Side-chain edits in a minibinder against alpha-ribazole phosphatase

The target is a bacterial alpha-ribazole phosphatase: MDIYIVRHTTPHIDKGICYGQSDLELISSYPEEFQVILDTIPKGDYHIISSPLQRCSAFAKAYKSPITYDNRLLELNFGDWELMPWNDIPQKDIEPWMNDFVNVRVPNGESYIDLTTRVYSFFEELIQSELAQPVIIVTHAGPIRSLLAKLLKIPLEKSFRIKIQYGDVIHLKKEDNDIKVITKIPIS

The starting binder has 67 residues: QDEDDREPLTPEEAERLKKAFAKEFPSLVKKVEKAMAEEEFLRIAGDAENAEELFNALKRYLSRQFS

Predicted structure:
């Protein structure tokens, strides 16, 4: 079974603004970015699963197949920091999280381990399902990194070494109980 | 003159910046060393001149990891 995981394309937001679960639009050139992804994934019939945020769902709708939305595919909830300029978040408030972004929750938000727990729950459910069709998953950088960290046995605190760009496609292949990462992943 | 001139820090500049950063943010230094390779840290630090600018550059870097 082939699994294709897509990081959404470029969102429309000013540089240096914090966002995770804020529902951003895409930049106006998104059709060109979509076409690159569509050309990368082999033509065929897919089971489509997407984060409900519009930067993901807009691409998922390009397949004109029924879409399953799953909240476990959402980006990190940045809580009180959502839509603040990063430079406006007081050092006193952000430093504890920067010292331990794996375990420390953003105020009224999530920790990386919280995100990882829901993403792993989704993925384990998916690979235990007996789907006949290959799958496309449309999600965000945080979920993709957490999943790749698990599959590549990289500790979460080192997972930012895994490089994922807007519109990247990660190809996984499930054979029996084994998951192989087919795409070559840049790791710094 | 240098809109796109983002030269890496010299070894001496990097050492001074690391010492200033460690003095002002001692616990954060250890987390950064685990989170990224030395070359990535130097690239992020690129035009930072003090510990406060480096801290802000790290805030922006971390934002790109969850998006």

The target site combines a hydrophobic surface, including Phe78, Trp86, Trp97, Met98 and Phe160, with the basic residues Arg7, Arg145 and Lys163. The binder meets it mainly through its fourth helix and C-terminal tail, with further contacts around its second helix. All structures and binding outcomes here are computed predictions, not measurements. Each variant is made from, and compared with, the best design so far, called the parent.

1. The F25L variant is predicted to lose binding strength against the parent. Binder Phe25 lies in a loop, resting on target Gln91 and Glu95. The leucine version cannot be placed reliably, so a need for the broad ring is only a tentative inference. Phe25 stays.

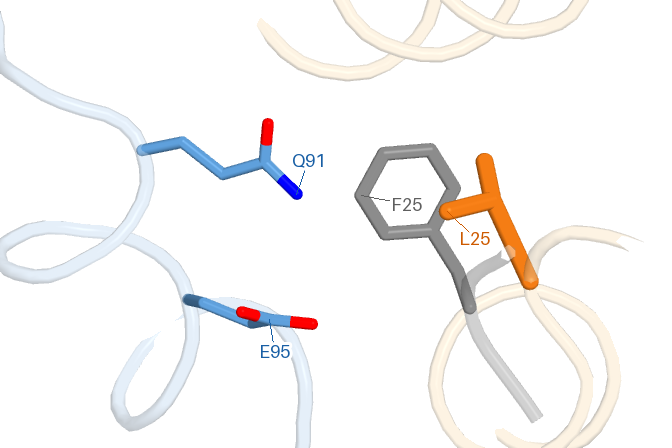
F25L beside target Gln91 and Glu95, with the old side chain gray, the new one orange and target residues blue. Dashes in these pictures mark polar contacts in a single prediction; the text goes by what most predictions agree on, which may be fewer bonds.

2. With F66Y, the binder is expected to bind less readily. Phe66, in the binder's tail, sits among target Leu76, Phe78, Trp97, Tyr112 and Phe160. This hydrophobic pocket may accommodate a hydroxyl poorly, although the tyrosine's placement is uncertain. The edit is dropped.

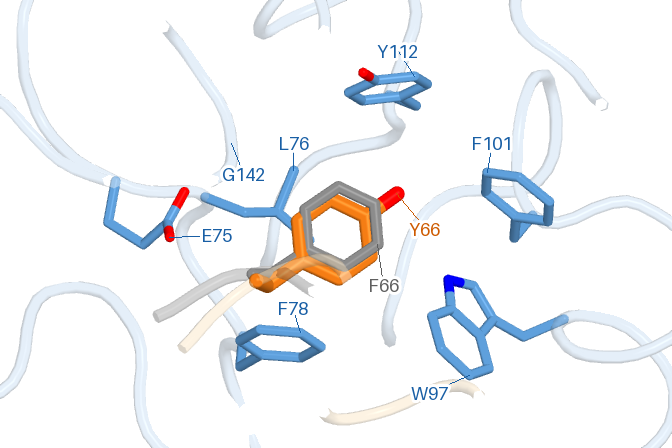
F66Y among target Leu76, Phe78, Trp97 and Tyr112.

3. Adding S63G should make binding much tighter. Binder Ser63, in helix 4, hydrogen-bonds to target Trp86, whereas glycine only grazes Phe78, Trp86 and Trp97. Binder Leu62 also gains contact with target Phe101. A polar hydroxyl may cost more in this aromatic patch than its hydrogen bond repays. This variant becomes the parent.

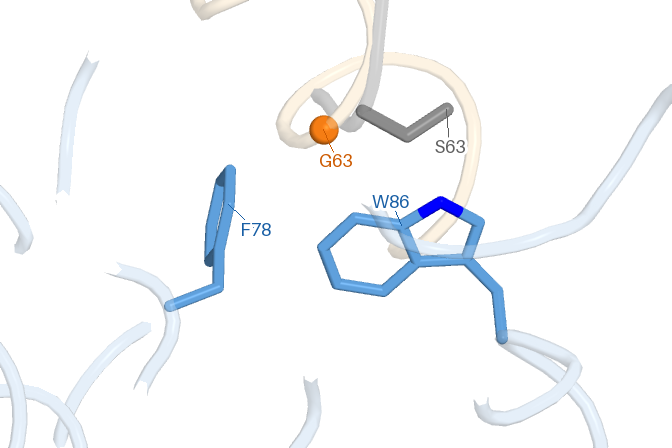
S63G beside target Phe78 and Trp86.

4. The F66S variant loses a great deal of predicted binding strength. No dependable structure emerges, but serine is presumably too small and polar to replace a ring lodged among target Phe78, Trp97, Tyr112 and Phe160. The binder keeps Phe66.

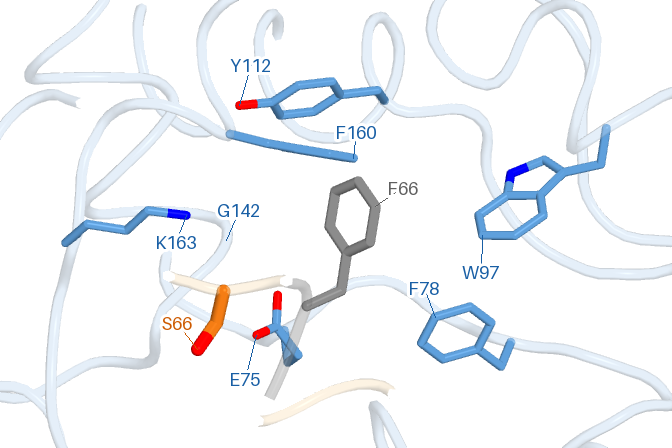
F66S, laid onto the parent's pose, near target Phe78, Trp97, Tyr112 and Phe160.

5. Carrying F25N, R64K and Q65F, the binder is predicted to bind far less readily. Binder Asn25 trades the ring's packing for a hydrogen bond to target Gln91, while position 64 remains peripheral. Binder Phe65 loses glutamine's side-chain hydrogen bond to target Arg145 but gains a backbone bond to Gly142. The loss cannot be assigned to one edit, and none is kept.

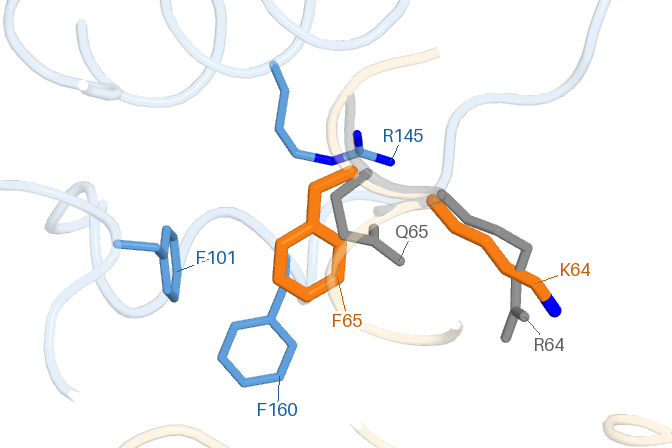
Q65F and R64K near target Phe101, Arg145 and Phe160.

6. Introducing G63F should tighten binding. Where glycine leaves space, binder Phe63 lies against target Cys18, Tyr19, Phe78 and Trp86, and several contacts around binder helix 2 rearrange. A nonpolar ring plausibly suits this aromatic patch, consistent with serine's drawback being polarity rather than size. This variant becomes the parent.

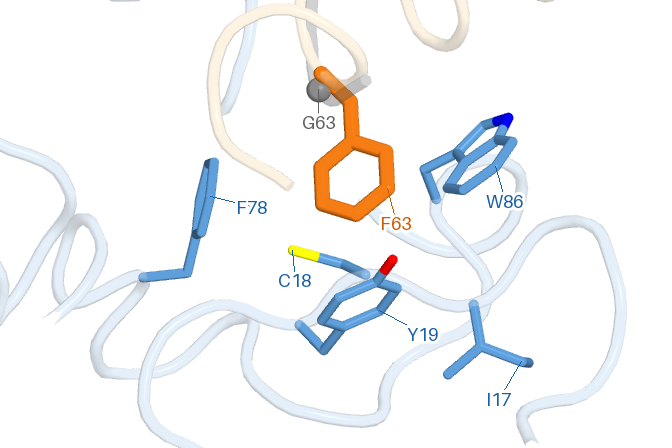
G63F among target Cys18, Tyr19, Phe78 and Trp86.

7. The modeled interaction of the S67Y variant is weaker than the parent's. The binder's terminal Ser67 hydrogen-bonds to target Arg7 and, through its backbone, to Arg7, Glu75 and Ala141. Tyrosine reaches target Trp86 and bonds to the Tyr19 backbone, but of the original bonds retains only the backbone link to Arg7. Its bulk probably displaces the terminus. Ser67 stays.

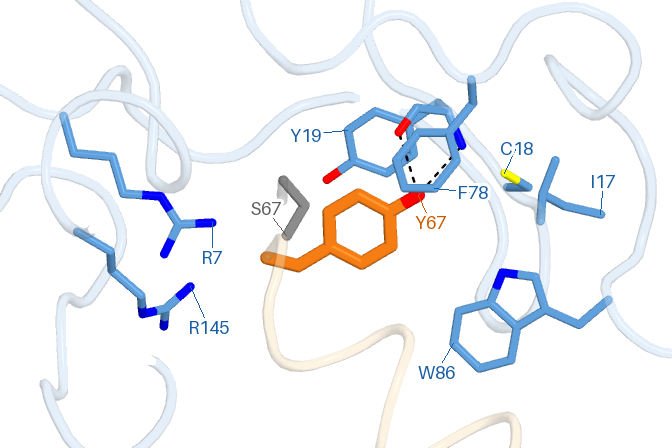
S67Y near target Arg7, Tyr19 and Trp86.

8. With L62M, the binder is expected to bind more readily. Leu62, in binder helix 4, touches target Trp97, Met98 and Phe101. Methionine keeps these partners and adds Phe160, suggesting that a longer, flexible chain follows this hydrophobic surface better. The edit joins Phe63 in the parent.

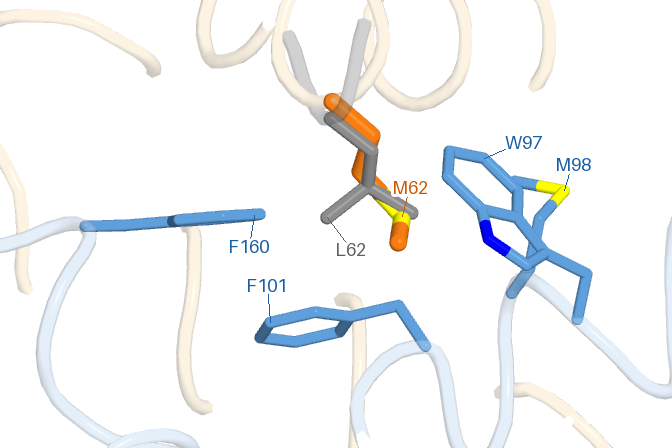
L62M among target Trp97, Met98, Phe101 and Phe160.

9. Adding Q65V should make binding much weaker. At the end of binder helix 4, valine preserves the backbone bond to target Arg145 and the contact with Phe160, but loses glutamine's side-chain bond and packing with Arg145. Its short, beta-branched chain may both reach poorly and disfavor the helix. Gln65 stays.

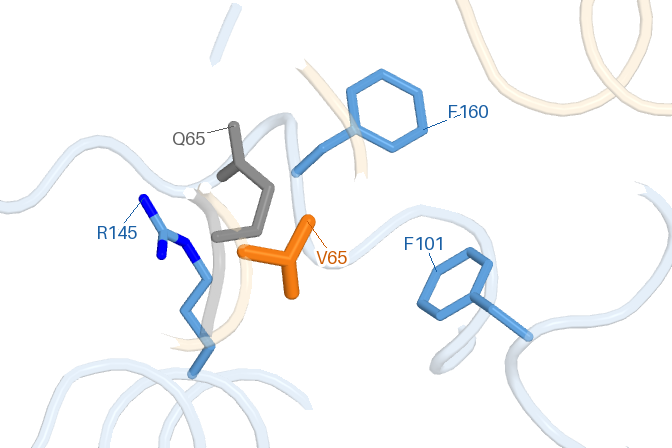
Q65V near target Phe101, Arg145 and Phe160.

10. The K34M variant falls far below the parent in predicted strength. Lys34, in binder helix 2, has no persistent target partner. Methionine meets target Glu157 and Lys158, and its backbone bonds to Arg161, while binder Ser27 and Leu28 lose hold of target Glu95. The new contacts may draw the binder into a poorer position. The edit is dropped.

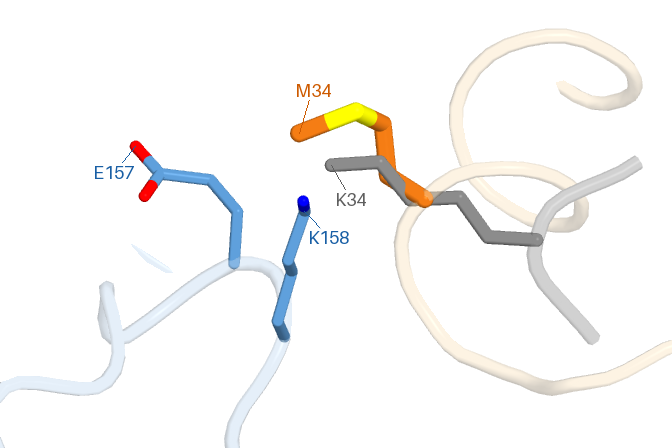
K34M near target Glu157 and Lys158, with the parent laid onto the new pose.

11. With D2E, the binder is predicted to bind about as before. Either acid in the binder's N-terminal loop forms a salt bridge with target Lys15, so the extra methylene appears unimportant. The parent retains Asp2.

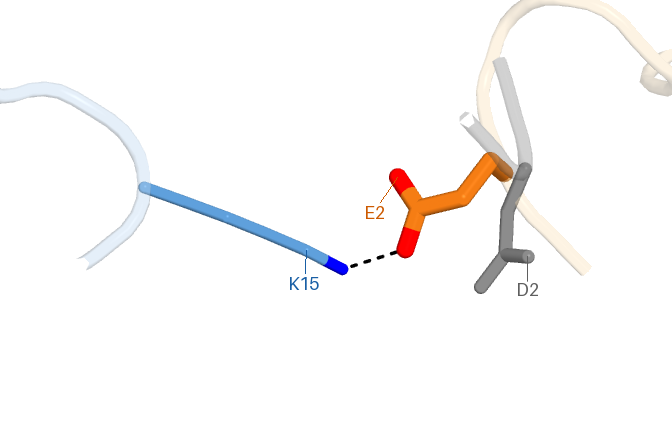
D2E beside target Lys15.

12. Introducing K31Q should make little difference to binding. Glutamine, in binder helix 2, gives up lysine's contact with target Met98 but still touches Asn99 and bonds to its backbone. A neutral donor seems to serve as well as a charged one. The parent is unchanged.

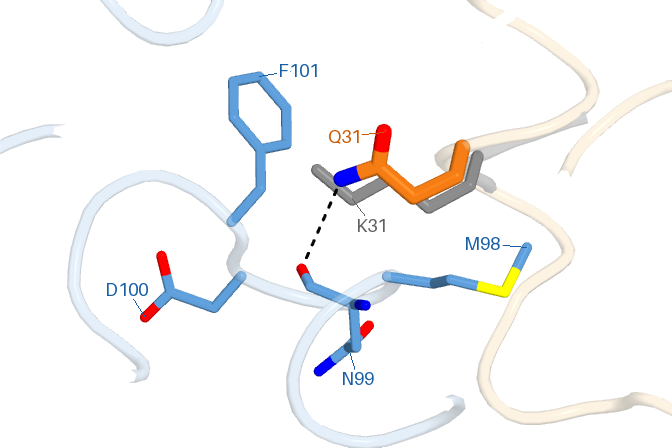
K31Q near target Met98, Asn99 and Phe101.

13. The variant combining K31Q, E38D and F63G gains predicted strength over the parent. Binder Gln31 keeps the bond to the target's Asn99 backbone, and binder Asp38, in a loop, keeps glutamate's links to target Lys163 and Ser188. Gly63 surrenders the binder's extensive ring packing, while binder Lys59 regains packing and a hydrogen bond with target Trp86. These contacts do not readily explain the gain, and no single edit can take the credit. All three enter the parent.

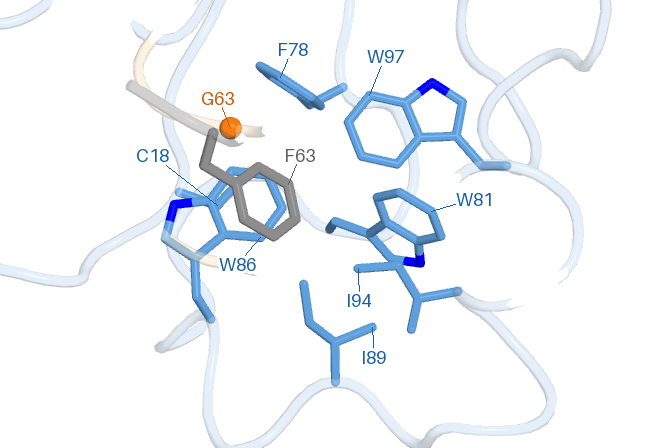
F63G among target Phe78, Trp81, Trp86 and Trp97.

14. Carrying L28K, Q31R and F66V, the binder is expected to bind far less readily. Binder Lys28 loses leucine's contact with target Met98, binder Arg31 loses the bond to target Asn99, and binder Val66 occupies its pocket without reaching target Phe160. Reduced hydrophobic packing is a plausible cause, but the effects cannot be separated. None is kept.

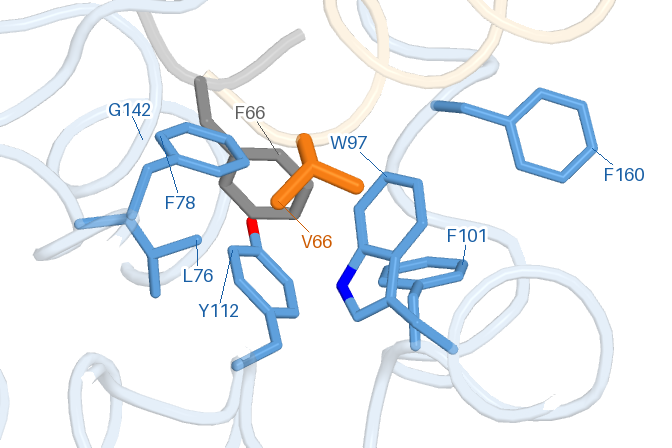
F66V among target Leu76, Phe78, Trp97, Tyr112 and Phe160.

15. Adding R64S should leave binding essentially unchanged. Neither residue at this position in binder helix 4 makes lasting contact with the target, which probably explains the tolerance. Arg64 stays.

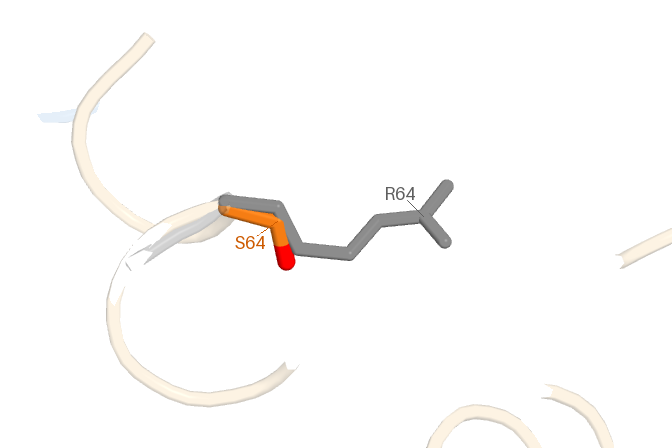
R64S, with no target residue close enough to be drawn.

16. The Q65M variant roughly keeps the parent's predicted strength. Binder Met65 lacks the side-chain bond to target Arg145 but retains the backbone bond, lies against target Phe101 and Phe160, and adds a backbone bond to Gly142. Set beside Q65V, this suggests that a long, unbranched chain matters more than the amide. The parent retains Gln65.

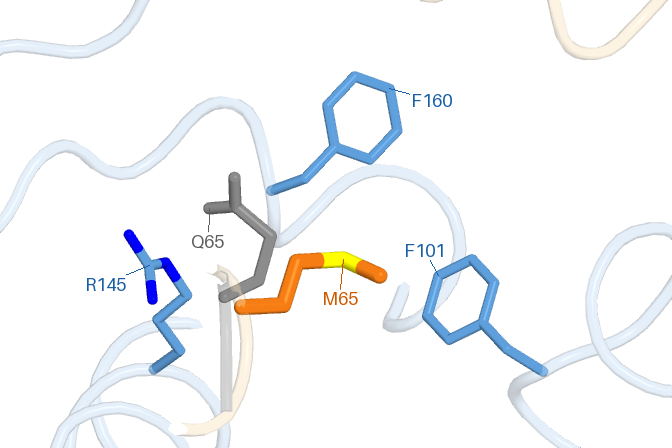
Q65M near target Phe101, Arg145 and Phe160.

17. With S67D, the binder is expected to bind much as before. The terminal aspartate preserves the backbone bonds to target Arg7, Glu75 and Ala141, forms a salt bridge with Arg7 and hydrogen-bonds to Tyr19. The cost of stripping water from its charge may offset these additions. Ser67 stays.

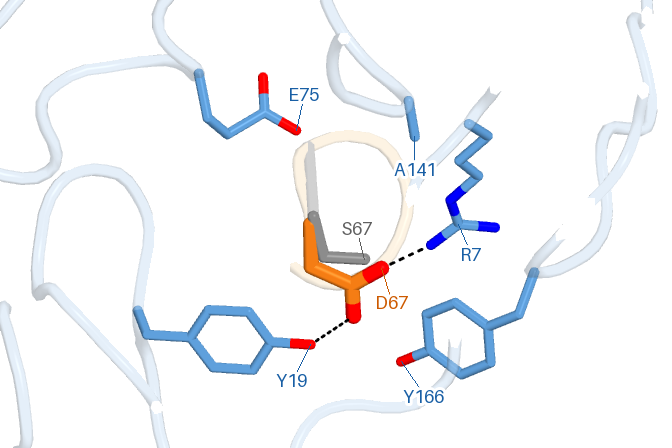
S67D among target Arg7, Tyr19, Glu75 and Ala141.

The best design overall is variant 13, which differs from the start by K31Q, E38D, L62M and S63G. It is predicted to bind far better than the start, with a confidently modeled interface.

Its sequence is: QDEDDREPLTPEEAERLKKAFAKEFPSLVKQVEKAMADEEFLRIAGDAENAEELFNALKRYMGRQFS

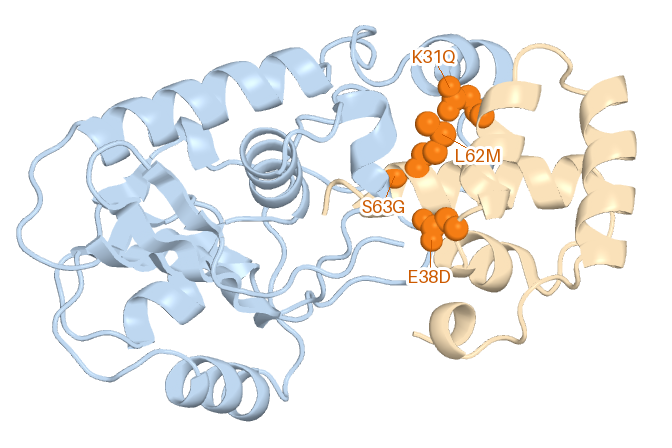
The final complex, with the target pale blue, the binder pale orange and side chains that differ from the start as orange spheres.

For this target, the predictions favor an interface carried by binder helix 4 and the tail. They favor phenylalanine at 66 in the aromatic pocket, methionine at 62 on the adjoining hydrophobic surface, glutamine or methionine at 65 beside target Arg145, and a small polar residue at 67 that preserves the terminal backbone bonds. Position 63 does well with glycine or phenylalanine, the preference perhaps depending on other edits. Support comes from binder Phe25, Leu28, Phe55 and Lys59, a hydrogen-bond donor at 31, and acids at 38 and 40 facing target Lys163, though several of these roles rest on modeled contacts alone. The predictions disfavor serine at 63, valine at 65, tyrosine or serine at 66, tyrosine at 67, leucine at 25 and methionine at 34.